The binder covers a helical surface of an OmpH family outer membrane protein from Prevotella, where aromatic and aliphatic side chains lie among charged and amide groups. It is a 63-residue minibinder that meets this surface with two helices.

Target: MKKLFLILSVALFALNGTAQNSETATPYPPAASVNAPTLKFGYFSYDEAMKSSSDYALAQRSLKDLRAKYDAEMKRVEDEFNKKYEDFLDGQRSFAPSILKKRQSELQELIEKNMAFKKEAQDLLKQAEKEALAPIKRKVKLAAAKIGQRRGYAFILNLDGDALPYVDSTMGEDITEAVKAELQ

Starting binder: MEEEDDDDDRKEVQSQLAKRLVIFLMSSGDKEDVKKRLKRLLEKYGDILDPEVVEEIREFLSQ

Co-folded model of the target and the binder:
């Protein structure tokens, strides 16, 4: 494409007739006016933008409180089982055989119940985090899109992780602070 | 015939319960508390626990 532009510039000289010297000031405009492509893009840290929001702080406080409640209940359940198991070990030689068998079965049922509760708590906490952060992720996405529309970007890239080993800061724009301001 | 073979059945059931307990405790998120509980179990009951379970606990405590 660069060659075709140079050809067109020379053609303008041909239209001006036979005088050669003043037209060597030449409408070759323009290696200088054929600048780098105007593809504009933004980039930012999605995580940094999310973490700047008061909604994120509230969500994290709520998730921390919920986790603390489940951690406290799990510790109570562990303490209860350990005490019952030690009482069983202390008394096992003195129990009648049918009582011993009943006590062993009760401990087996209790530990299975406690393991199931632990798994259920872990799954619930994972889901609660996903649900709490999802609306915040959507707000960040919309804020970034709004900035990109206003600034004429072709796309906006996320700096988090290893997907972008290099970004040229003169060709792309870091919009992290703009996204943070938009989340207000 | 001696009656000690009936005691072997009791020991095997107790061994299975101890293995389940160790798995349950090792899955706890509070690793310091788990180590304290397992040390107490060994100190007080190590002579009546299945040797395989005792070795598993000792291996965990060395980490």

Every structure and effect here is computed, and none has been confirmed by experiment. Each variant is built on the working design, the best so far, and compared with it.

## Variant 1: R10Y/K44Q/Y45F

Binder Arg10 rests against target Leu100, Lys44 grazes Asp90, and Tyr45 touches Leu89 while hydrogen-bonding to Asp90 and the Glu86 backbone. For this variant, the predicted strength of binding shrinks. No reliable placement emerges. Phenylalanine lacks tyrosine's hydrogen-bonding hydroxyl, one possible cost among the three substitutions.

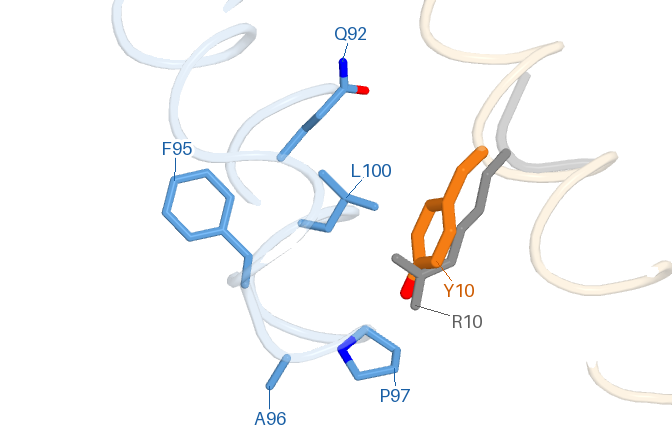
R10Y, overlaid on the earlier pose near target Phe95, Pro97 and Leu100, with the old side chain gray, the new orange and the target blue. The close-ups each come from a single predicted structure, whose polar contacts are dashed; the description keeps to bonds found in a majority of the models.

## Variant 2: L21M/R37I/R40Y

Binder Leu21 lies against target Phe81 and Tyr85, while Arg37 and Arg40 form salt bridges with Asp79 and Glu86. When L21M/R37I/R40Y is modeled, the complex is destabilized. Its geometry is uncertain, but removing two positive charges opposite acidic residues plausibly hurts.

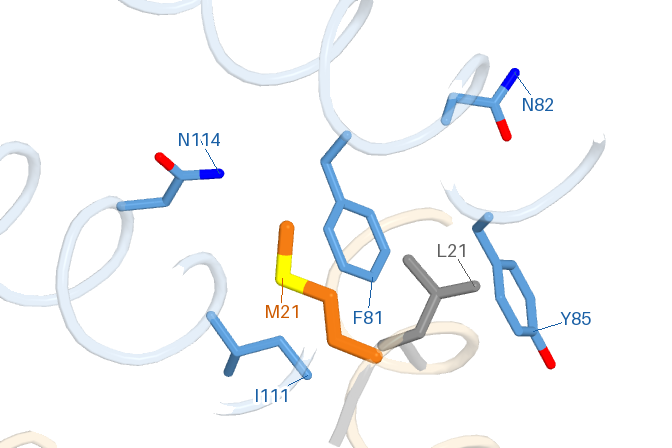
L21M beside target Phe81, Asn82 and Tyr85.

## Variant 3: F24H/I48E

Binder Phe24 sits among target Met74, Glu78, Ile111, Asn114 and Met115, and Ile48 touches Leu89. Given F24H/I48E, the variant is expected to fall short of the working design. It has no dependable pose. The smaller, more polar histidine may suit the partly hydrophobic pocket poorly.

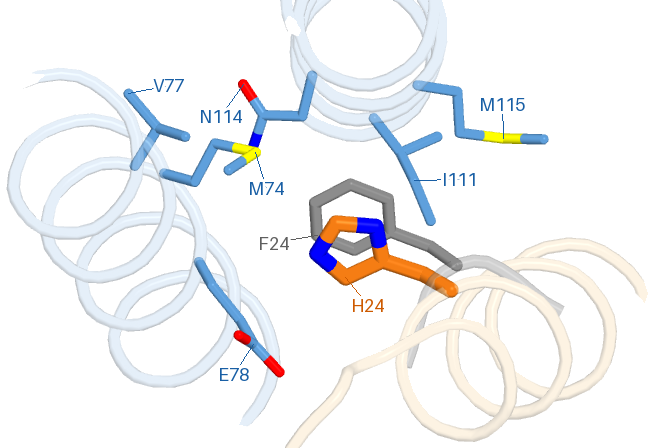
F24H among target Met74, Ile111 and Met115.

## Variant 4: Q14S/F24V

Binder Gln14 hydrogen-bonds to target Gln92, and Phe24 occupies the same pocket. Due to Q14S/F24V, the predicted interaction is undermined. The binding mode is unresolved. Both replacements are shorter, so lost reach and a poorly filled pocket are possible causes.

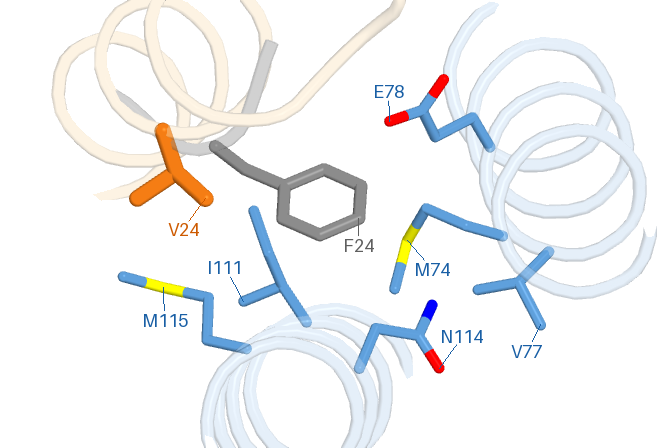
F24V, overlaid on the earlier pose near target Met74, Ile111 and Met115.

## Variant 5: A18L/R37T

Binder Ala18 just brushes target Tyr85. Arg37 pairs with Asp79 and touches Asn82, close to the like-charged Lys75. For A18L/R37T, the computed strength of binding falls. Without a trustworthy structure, crowding by leucine cannot be distinguished from loss of the salt bridge.

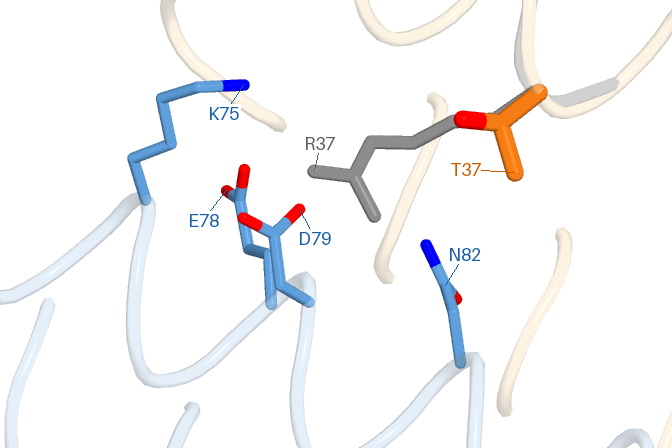
R37T, overlaid on the earlier pose near target Lys75, Asp79 and Asn82.

## Variant 6: L21H/I48D

Binder Leu21 contacts target Phe81 and Tyr85, and Ile48 contacts Leu89. When L21H/I48D is modeled, the complex is greatly stabilized, and this becomes the working design.

His21 keeps both aromatic neighbors and adds a hydrogen bond to Asn82, while Asp48 forms a salt bridge with Arg93. Each seems to supply a polar partner that a hydrocarbon could not, though their shares are unknown. An acid at 48 is not sufficient, since variant 3 also has one.

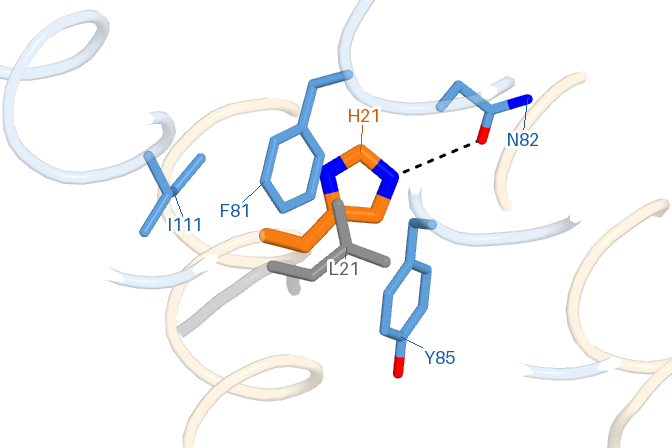
L21H beside target Phe81, Asn82 and Tyr85.

## Variant 7: Q14M/R40F/K44L

Binder Gln14 touches target Leu89 and hydrogen-bonds to Gln92, Arg40 pairs with Glu86, and Lys44 skims Asp90. Given Q14M/R40F/K44L, the variant is expected to bind less well than the working design.

Met14 retains both neighbors without the hydrogen bond. Phe40 and Leu44 find no lasting partner, and binder Asp33 loses its salt bridge to Lys75. Hydrophobic groups appear ill suited to the acidic edge at Glu86 and Asp90.

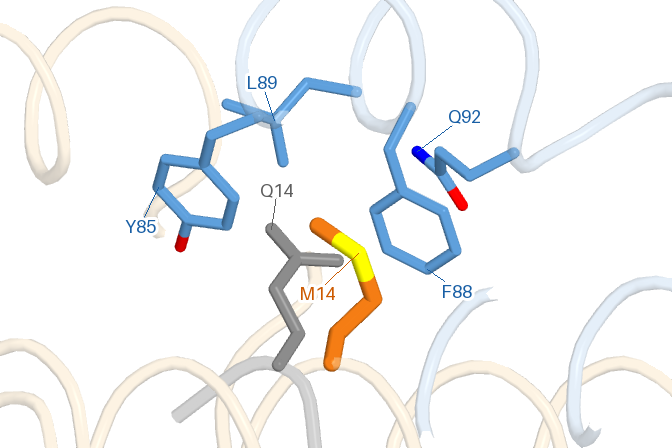
Q14M near target Leu89 and Gln92.

## Variant 8: R10A/R37M

Binder Arg10 leans on target Leu100, while Arg37 touches Glu78 and bridges to Asp79 near Lys75. With R10A/R37M, the predicted interaction is essentially undisturbed, and the working design stays.

Ala10 makes a backbone hydrogen bond to Gln104, and Met37 only grazes Lys75 and Asp79. Neither arginine looks essential here. At 37, relief from Lys75 repulsion may offset the lost bridge.

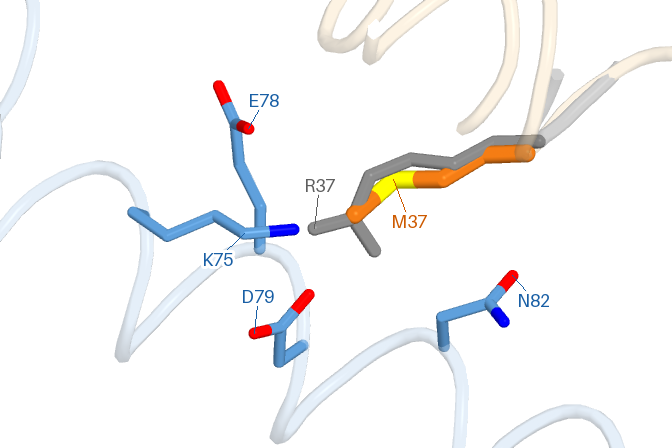
R37M near target Lys75, Glu78 and Asp79.

## Variant 9: L17K/D48G

Binder Leu17 nestles among target Tyr85, Leu107 and Gln108, and Asp48 pairs with Arg93. For L17K/D48G, the predicted strength of binding shrinks sharply. No credible arrangement is found. Lysine would bring charge into a largely nonpolar site, while glycine removes a salt bridge and may loosen the helix.

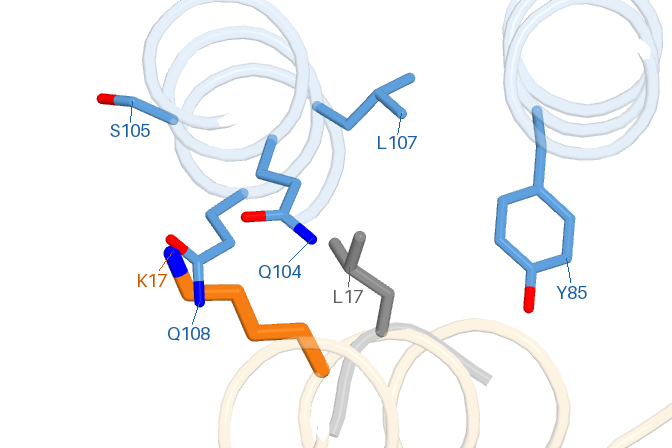
L17K, overlaid on the earlier pose near target Tyr85, Leu107 and Gln108.

## Variant 10: D6F/R10A

Binder Asp6 has no persistent target contact, and Arg10 touches target Leu100. When D6F/R10A is modeled, the complex is stabilized, and both substitutions enter the working design.

Phe6 lies against Gln92, Arg93 and Leu100. Ala10 again hydrogen-bonds to Gln104 through its backbone, and binder Asp7 gains a salt bridge to Lys101. The ring may take over covering Leu100 as alanine makes room, although neither change is tested alone.

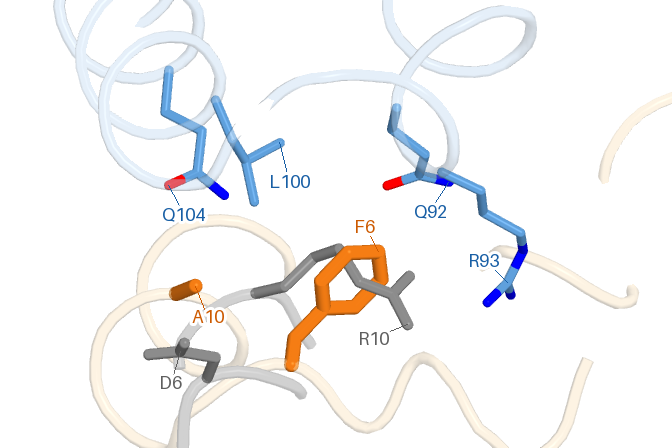
D6F and R10A near target Gln92, Arg93, Leu100 and Gln104.

## Variant 11: E4Q/Q14N/L17Y

Binder Glu4 brushes target Arg93, Gln14 hydrogen-bonds to Gln92, and Leu17 contacts Gln104, Leu107 and Gln108. Given E4Q/Q14N/L17Y, predicted binding falls far short of the working design.

Gln4 makes no stable contact. Asn14 keeps the Gln92 bond, touches Leu89 and adds a backbone hydrogen bond with Tyr85. Tyr17 adds Tyr85 contact and bonds to the Gln104 backbone. However, the binder's Asp7–Lys101, Ala10–Gln104 and Val13–Gln108 links to the target disappear, suggesting that the bulky ring displaces the first helix.

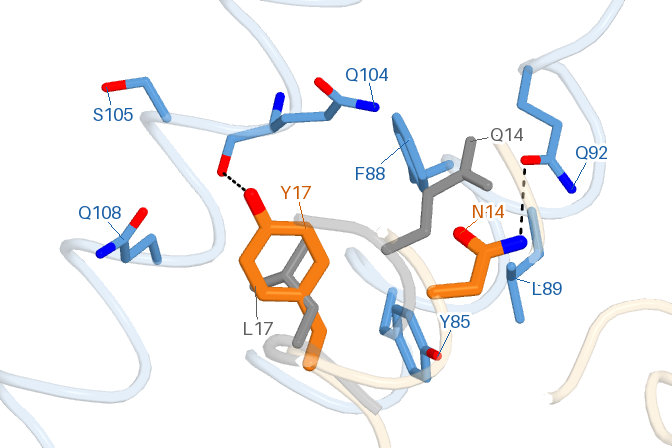
L17Y and Q14N near target Tyr85, Gln92, Gln104 and Gln108.

## Variant 12: L17I/R20K/R37K

Binder Leu17 contacts target Gln104, Leu107 and Gln108. Arg20 lies across Ile111 and Met115 and pairs with Glu112, while Arg37 pairs with Asp79. Due to L17I/R20K/R37K, the predicted interaction is reinforced, and all three are carried forward.

Ile17 additionally reaches Phe81 and Tyr85. Both lysines preserve the salt bridges, with Lys37 also touching Asn82 and lying near Lys75. Binder Ser28 gains a hydrogen bond to Glu78. Closer fit with unchanged charge is a plausible explanation for the combined gain.

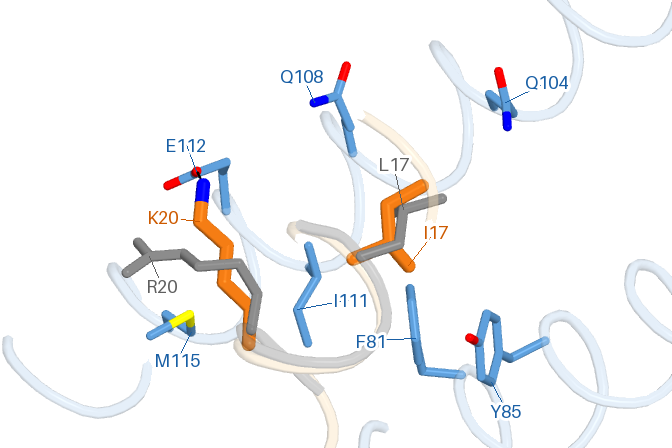
L17I and R20K near target Phe81, Tyr85, Ile111 and Glu112.

## Variant 13: V13R/Q14N

Binder Val13 touches target Gln104 and Gln108, and Gln14 now hydrogen-bonds to Tyr85. For V13R/Q14N, the predicted strength of binding persists, and the working design stands.

Arg13 reaches Lys101 and hydrogen-bonds to Gln104, while Asn14 bonds to Gln92 and Gln104. Binder Ile17 loses Phe81, so gains and losses may cancel. Asn14 seems an unlikely sole cause of the drop in variant 11.

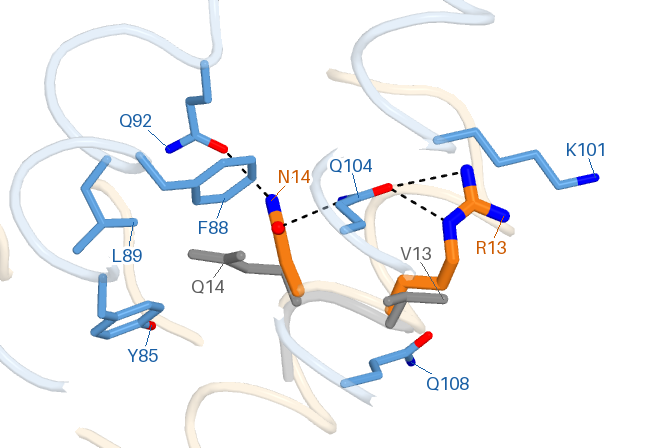
V13R and Q14N near target Gln92, Lys101 and Gln104.

## Variant 14: V13R/S27G

Binder Val13 meets target Gln104 and Gln108, and Ser27 hydrogen-bonds to Lys118 through both side chain and backbone. When V13R/S27G is modeled, the complex is about as stable, and neither substitution is kept.

Arg13 retains both neighbors, bonds to Gln104 and reaches Lys101, while Ile17 again loses Phe81. Gly27 keeps the backbone bond, suggesting that the hydroxyl is dispensable.

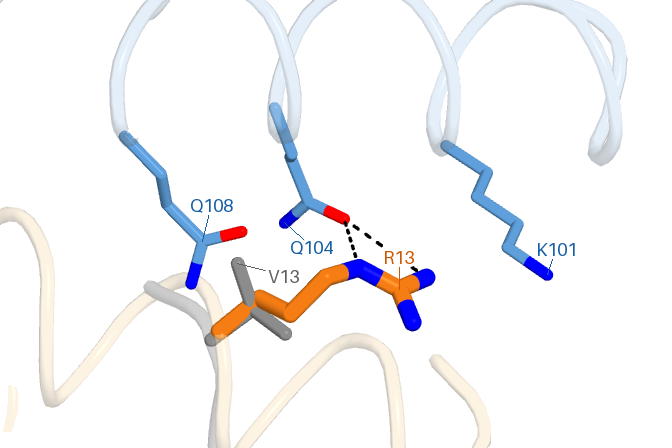
V13R beside target Lys101, Gln104 and Gln108.

## Variant 15: M1Q/Q14N

Binder Met1 has no regular partner, and Gln14 bonds to target Tyr85. Given M1Q/Q14N, the variant is expected to roughly equal the working design, which is retained.

Gln1 skims Arg93, Asn14 bonds to Gln92 and Gln104, and binder Asp30 pairs with Lys75. Ile17 again gives up Phe81, perhaps offsetting these additions.

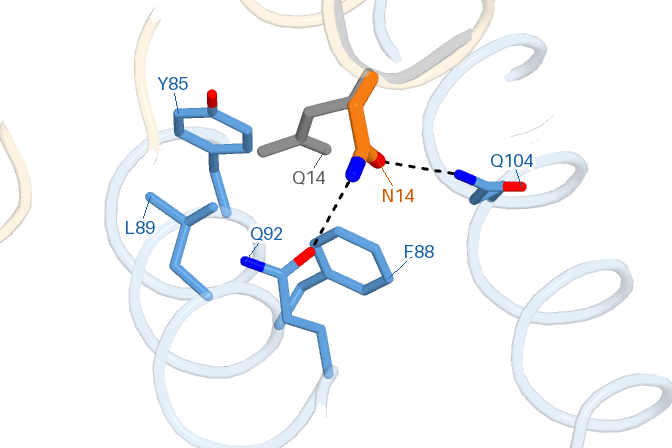
Q14N near target Tyr85, Gln92 and Gln104.

## What the predictions favor

The best design is variant 12, carrying D6F/R10A/L17I/R20K/L21H/R37K/I48D. Its interface is modeled with confidence, and it is predicted to bind far better than the start.

Final binder: MEEEDFDDDAKEVQSQIAKKHVIFLMSSGDKEDVKKKLKRLLEKYGDDLDPEVVEEIREFLSQ

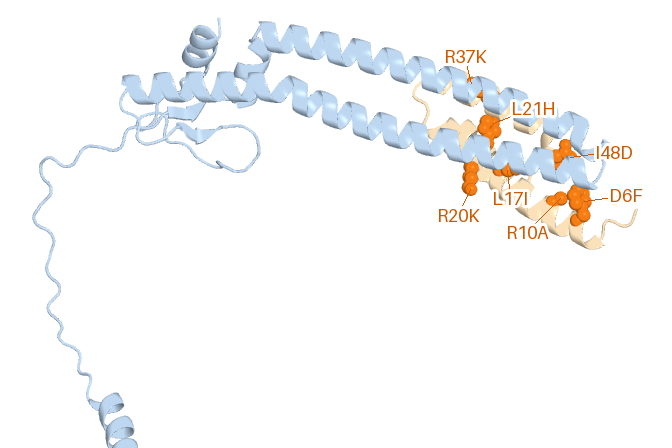
The final complex, with the target pale blue, the binder pale orange and the substituted side chains as orange spheres.

On the binder's first helix, the predictions favor a compact aliphatic residue at 17 against target Phe81, Tyr85 and Leu107, a hydrogen-bonding ring at 21 for Asn82, and phenylalanine at 24 against Ile111 and Met115. An aromatic at 6, paired with a small residue at 10, covers Leu100, and a positive side chain at 20 meets Glu112.

On the second helix, they favor complementary polar groups: Asp33 for target Lys75, Arg40 for Glu86, Tyr45 for Asp90 and Asp48 for Arg93. Lys37 pairs with Asp79, although that charge appears negotiable. Binder positions 1, 13, 14 and 27 tolerate some change.

Because substitutions come in groups, the cautions are inferences: avoid charge or a bulky ring at 17, smaller residues at 24, aromatics in place of Arg40, and glycine at 48.